The target is a winged helix-turn-helix transcriptional regulator from Bacillota.

Target sequence: MNTEEAQCPIETTLRMINGKWKLRIIKELLHSNIRFGQILKNIPDISPKVLSQQLKEMEEDGIIERIVISEMPPNVEYVLTDMGESLLNVFKEIKRWGMFNLLNYEKKSVKCLQCRQCQDTKYNC

Starting minibinder: NLNLKGATKKERERAYQYIDDKKYLKMYKRRLKKYKKRLKKLKKKLKENKKKGGSKEEEEALKYAIKQYKRYIRRQKEKIKETKKEIKKQ

A model of the two together, with the target as the first chain:
């Protein structure tokens, strides 16, 4: 049990979206892949156990909402809440910052420009 | 040095933002279409559930889902409007 109450808003926000999986899951939800099986298929290196854990954490954090459509057969959809949707503006700013600062700093910026996908589309990663 | 061609930093930023906004617009339109389709199916399920005398738990779950998908649809329409406005500024 902790006795401290104050939390940095930046640290708390980053904790909610940090890790290997949560941003990738959000990307799937943004593209309307909202069922467990759809998400699992599109993130092939995640295990079902880990995906379930990630979705539970994201639901507890209020980023996503789990909507039960039917129980027989089971049909559950995961959709971004208003809070979760608002994080897109944060991601846009983080992406913009990285594209303009990291591309101008050292060799990390050059790595994105040398990606075959980015080179084919000029400004796209 | 790949970043020292004739394009200014401002020109690169405008081009990037325009391309990015176009991708978001396409994404929001796809989500709107899928959510409208889901809402139509949910309304049909609710109507069938009422005719069959299904449980109150099923009815309330369907009503809640319908309410949420109406909110999701409204949100996509707002995002589409905002994104089109940003693209016009460019």
């Amino acid at each position: 049990m902790n006795t401290e109450e104050a939390q940095c808003p930046i640290e708390t926000t980053l904790r909610m979206i940090n890790g290997k999986w949560k941003l990738r899951i959000i990307k799937e939800l943004l593209h309307s892949n909202i069922r467990f099986g759809q998400i699992l298929k599109n993130i092939p290196d995640i295990s079902p156990k880990v995906l379930s854990q990630q979705l539970k954490e994201m639901e507890e954090d209020g980023i996503i909402e789990r909507i039960v459509i039917s129980e027989m057969p089971p049909n559950v959809e995961y959709v971004l809440t208003d809070m979760g949707e608002s994080l897109l503006n944060v991601f846009k700013e983080i992406k913009r910052w990285g594209m303009f600062n990291l591309l101008n700093y050292e060799k990390k910026s050059v790595k994105c420009l040398q990606c075959r996908q980015c080179q084919d589309t000029k400004y796209n990663c | 040095n790949l970043n020292l061609k004739g394009a200014t930093k401002k020109e690169r930023e405008r081009a990037y933002q325009y391309i990015d906004d176009k991708k978001y617009l396409k994404m929001y339109k796809r989500r709107l279409k899928k959510y409208k389709k889901r809402l139509k199916k949910l309304k049909k399920k609710l109507k069938e559930n009422k005719k069959k005398g299904g449980s109150k738990e099923e009815e309330e779950a369907l009503k809640y889902a319908i309410k949420q998908y109406k909110r999701y649809i409204r949100r996509q329409k707002e995002k589409i409007k905002e994104t089109k406005k940003e693209i016009k500024k460019q």

All structures and outcomes here are computed rather than measured, and real binding may differ.

The first trial makes L42E/A61N in the starting design, the initial parent. Binder L42, on helix 1, rests against target I69, while A61, on helix 2, grazes target V68. The pair seems highly unfavorable to predicted binding and is discarded. The variant cannot be placed reliably on the target, so its contacts are unknown. Polar side chains probably suit this hydrophobic stretch of strand poorly, though either edit could be responsible.

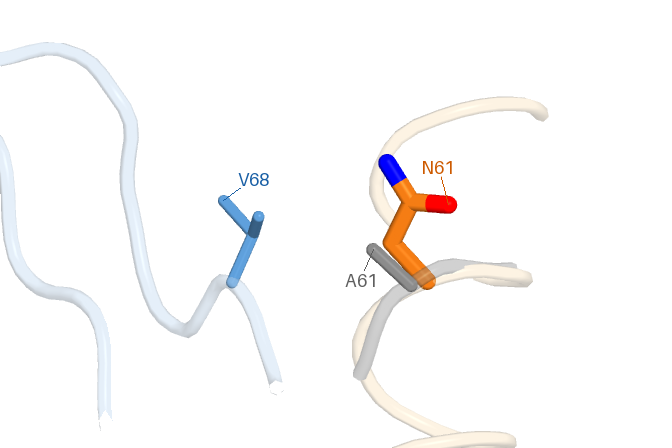
A61N near target V68, with the variant overlaid on the parent's pose, the old side chain in gray, the new in orange and target residues in blue. Here and below, any dashes link polar atoms that lie close in one sampled model; a bond that most other predictions lack is treated as absent in the text.

Next comes E13S/K79R. Binder E13, on helix 1, lies against target F100, and K79, on helix 2, brushes target E85 and N89. Predicted binding goes down, so the parent stays. R79 forms a salt bridge with target E85, but S13 hardly reaches F100. The lost packing may outweigh the new charge pair.

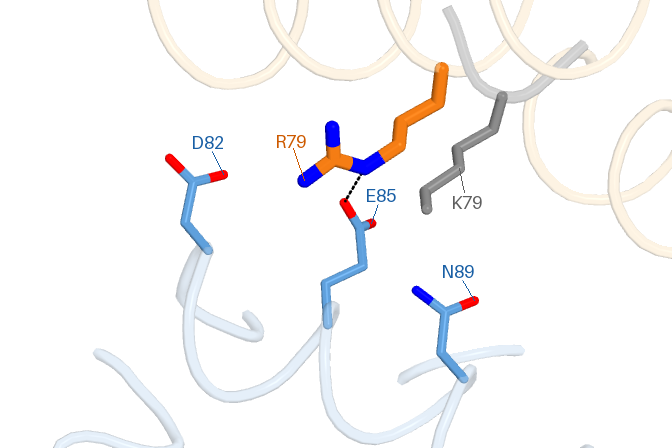
K79R with target D82, E85 and N89.

Here A61I/E78R is examined, both on helix 2. A61 only grazes target V68, and E78 has no lasting target contact. Modelled binding is enhanced, and this variant becomes the parent. I61 nestles against target V68, I69 and E71, while R78 stays out of contact. Fuller coverage of the hydrophobic strand is a plausible reason, but the trial does not separate the two edits.

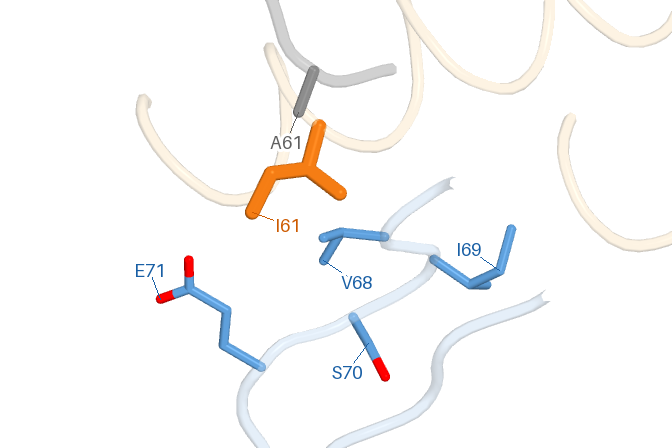
A61I with target V68, I69, S70 and E71.

Y24E/R75E alters both helices. Binder Y24, on helix 1, touches target L88, K92 and N124, hydrogen bonding to the last. R75, on helix 2, bonds to the backbone of target L80, pairs with D82 and leans on E85. Binding after these edits is predicted to be far weaker, and neither is kept. E24 still touches L88 and forms a salt bridge with K92, but E75 loses the arginine's contacts and puts a negative charge beside D82. That repulsion probably contributes, even though binder R78 now pairs with D82.

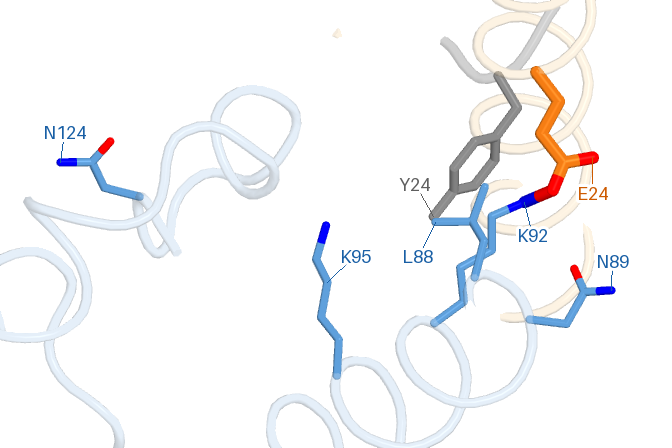
Y24E with target L88, N89, K92, K95 and N124.

A7G/I61A changes a binder loop residue with no steady contact and removes the isoleucine lying on target V68, I69 and E71. In the modelled complex, the variant binds about as favorably as the parent, which is retained. A61 again just skims V68. This casts doubt on isoleucine packing as the sole source of the earlier gain, unless G7 offsets its loss.

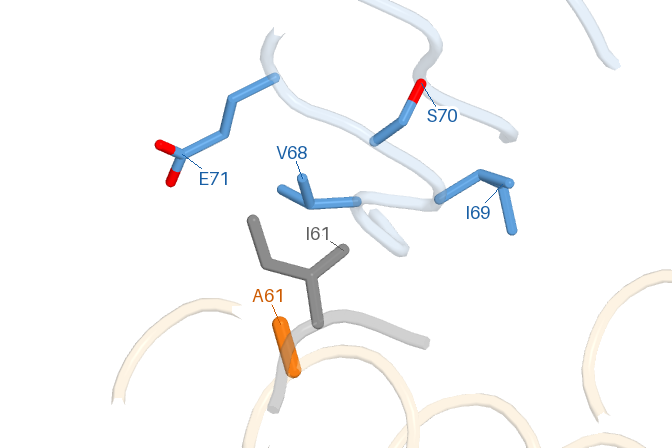
I61A with target V68, I69, S70 and E71.

Y28I replaces a helix 1 tyrosine that sits against target L88. The edit appears unfavorable to computed binding and is dropped. I28 makes no steady target contact, and binder Y24 loses its packing against target K92. The shorter, branched side chain probably cannot span the gap that the ring does.

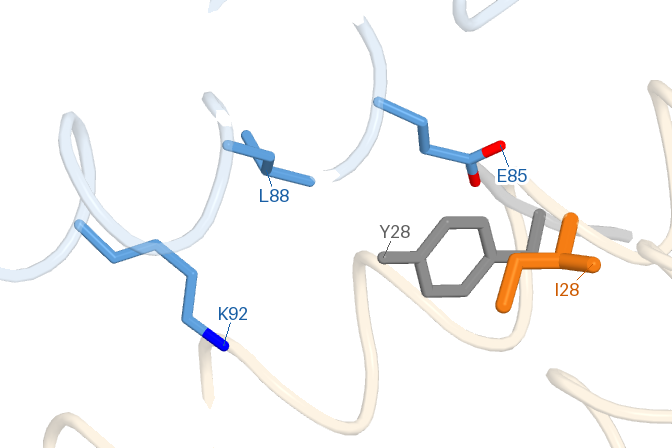
Y28I with target E85, L88 and K92.

Both edits in D20Q/R38K fall on helix 1. Binder D20 pairs with target K95 and hydrogen bonds to N124, while R38 packs and pairs with target E77, close to the positive R35. Expected binding falls, and the parent stands. K38 preserves the salt bridge to E77, but Q20 only brushes target K92, K95 and N124. Losing the charge pair with K95 is one likely cost, and the lysine's reduced packing may be another.

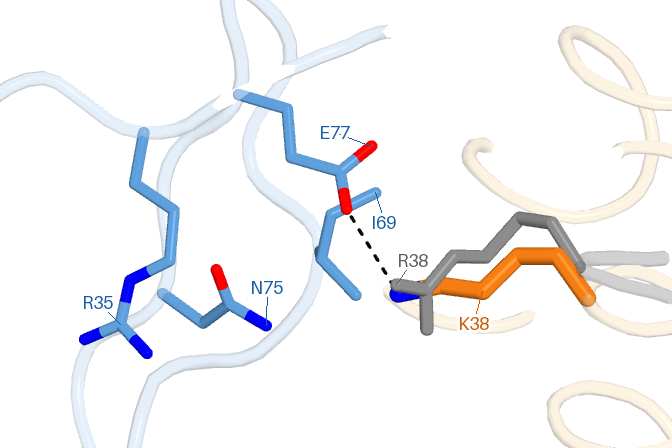
R38K with target R35, I69, N75 and E77.

The next trial examines Y72L on helix 2, where the tyrosine hydrogen bonds to target E65 and covers target I67 and V79. Predicted binding is enhanced, and L72 is carried forward. The leucine keeps only the contact with V79, so the contacts alone do not explain the gain. A compact nonpolar side chain may simply fit more easily against these strands.

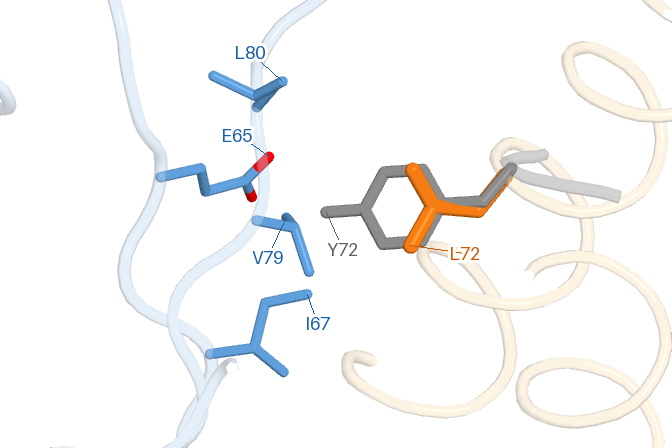
Y72L with target E65, I67, V79 and L80.

R38G/Y69E changes two binder residues that share a partner, target E77. R38 makes a salt bridge to it, and Y69, on helix 2, hydrogen bonds to it while touching target I67. Computed binding afterward is far weaker, and the edits are rejected. No dependable bound arrangement emerges. E77 would lose both partners and face another acid, and glycine may also loosen helix 1.

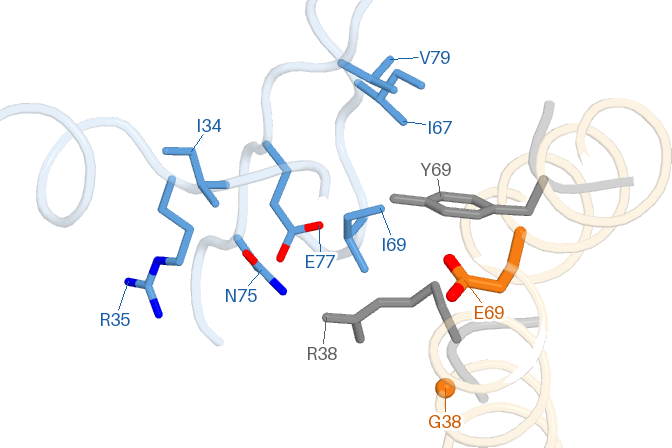
R38G/Y69E with target I34, R35, I67, I69, N75, E77 and V79.

Y24K replaces the binder ring that lies across target L88 and K92. In the predictions, this variant binds far less favorably than the parent and is set aside. Its position on the target is too uncertain to read contacts from. Lysine presumably gives up a broad packing surface while bringing positive charge toward target K92 and K95.

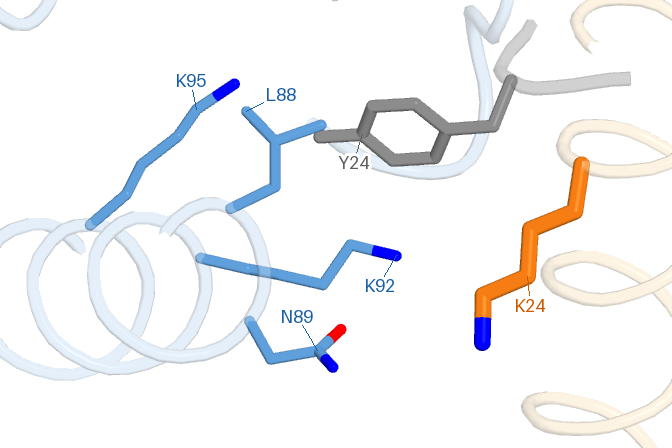
Y24K with target L88, N89, K92 and K95.

A65I enlarges a helix 2 alanine that lightly touches target I67, V68 and I69. Placed in the parent, it seems strongly unfavorable to predicted binding and is not kept. The complex has no trustworthy geometry, but crowding is a reasonable guess. A light contact can mean that the helix already sits close to the target, with room for little more than a methyl group.

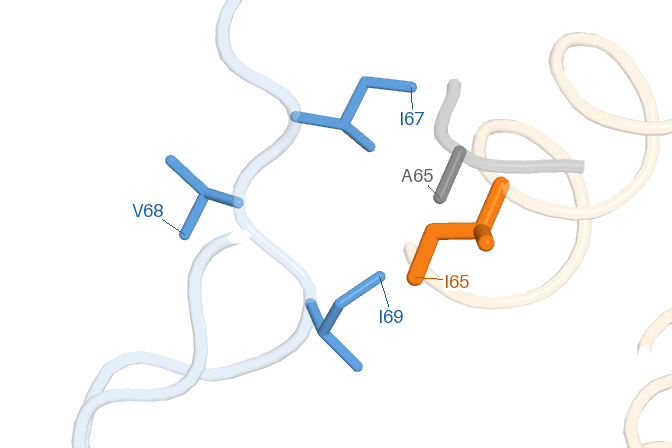
A65I with target I67, V68 and I69.

In A15E/Y28M, both on helix 1, the alanine just reaches target L113 and the tyrosine rests on target L88. Modelled binding goes down, leaving the parent in place. Neither new side chain holds a target contact. E15 may share the cost, but the result echoes Y28I and suggests that hydrophobic character alone does not replace the tyrosine.

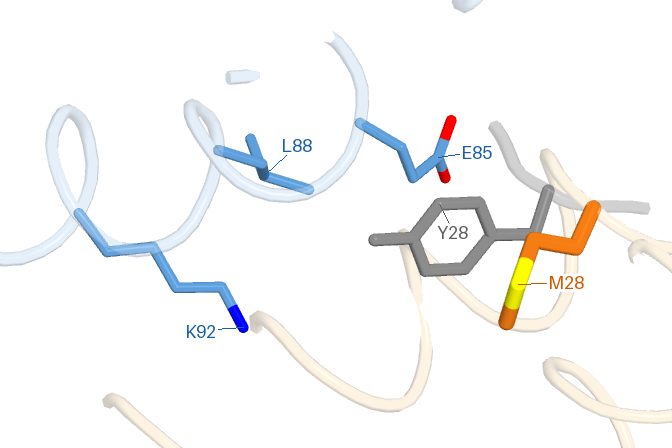
Y28M with target E85, L88 and K92.

Here D20N is examined, at the binder aspartate that forms a salt bridge with target K95. Predicted binding is diminished, so D20 stays. N20 makes only a glancing contact with K95. Because asparagine is nearly the same size as aspartate but neutral, the comparison points to the charge as the useful feature, in line with the earlier variant containing Q20.

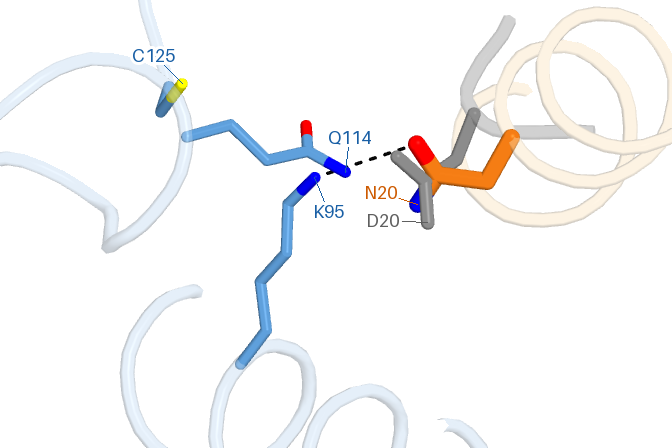
D20N with target K95, Q114 and C125.

L4F/Y64F edits a binder loop leucine that touches target L113 and a helix 2 tyrosine that hydrogen bonds to target E65. Binding after the pair is expected to be about the same, and the parent is unchanged. Neither phenylalanine keeps a steady target contact, which suggests that both original interactions are dispensable.

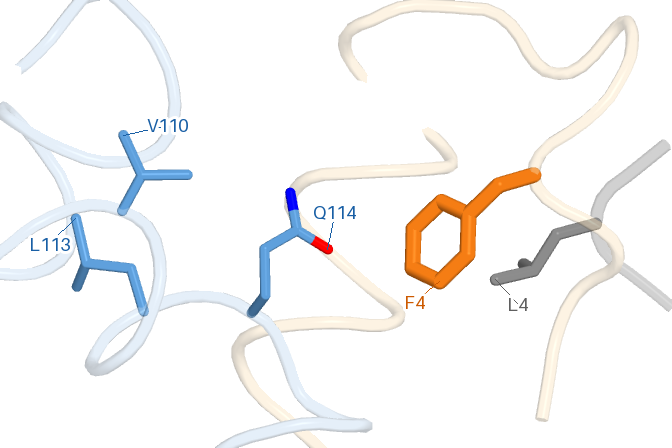
L4F with target V110, L113 and Q114.

Y24W exchanges the tyrosine on target L88 and K92 for a larger aromatic residue. In the modelled complex, the variant binds more favorably and becomes the parent. W24 retains both contacts and also reaches target L30 and Q114. Binder D20, K23 and M27 now engage Q114 too, although Y28 no longer rests on L88. The broader ring probably fills the space between target helices better, which fits the poor predictions for variants with a charge here.

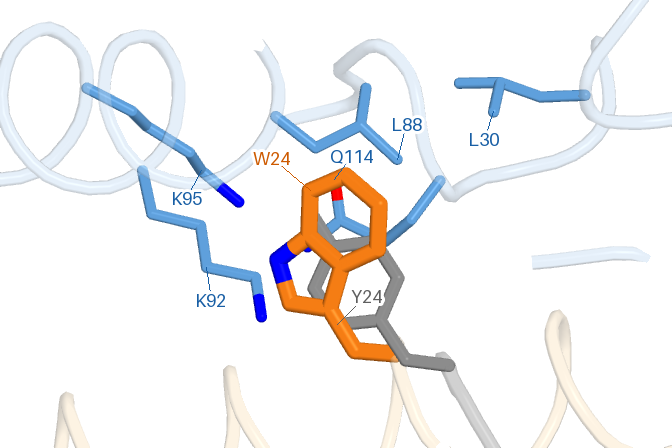
Y24W with target L30, L88, K92, K95 and Q114.

D20E lengthens the binder acid that pairs with target K95 and hydrogen bonds to target Q114. It seems inconsequential for predicted binding, and the parent keeps D20. E20 preserves both interactions and adds some packing against K95. Taken with the neutral replacements, this suggests that charge matters more than length at this position.

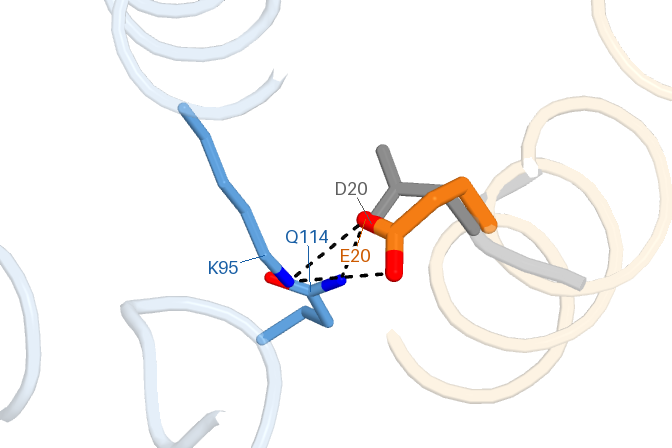
D20E with target K95 and Q114.

The best design overall carries Y24W/A61I/Y72L/E78R and is predicted to bind far better than the starting minibinder.

Final sequence: NLNLKGATKKERERAYQYIDDKKWLKMYKRRLKKYKKRLKKLKKKLKENKKKGGSKEEEEILKYAIKQYKRLIRRQKRKIKETKKEIKKQ

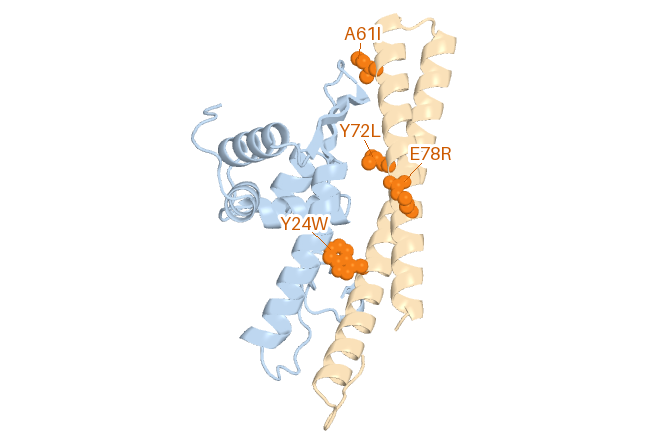
The final complex, with the target in pale blue, the binder in pale orange and the side chains that differ from the start as orange spheres.

The predictions favor a binder that combines well-fitted nonpolar side chains with matched charges. On helix 1, that means a large aromatic at position 24, best tryptophan among those tried, against target L30, L88, K92 and Q114. It also means an acid of either length at 20 for target K95, and tyrosine at 28. On helix 2, they favor leucine over tyrosine at 72, beside target V79, and a small residue at 65, facing the strand from target I67 to I69.

Evidence from paired edits, which is less certain, supports keeping binder R38 and Y69 for target E77, R75 for target D82 and E85, L42 for target I69, and E13 for target F100. Binder I61 adds packing but is not clearly required, and positions 4 and 64 appear tolerant. The changes to avoid are a charge at 24, a neutral amide at 20, an aliphatic replacement at 28, bulk at 65 and, probably, acids facing the target's own acids or its hydrophobic strand.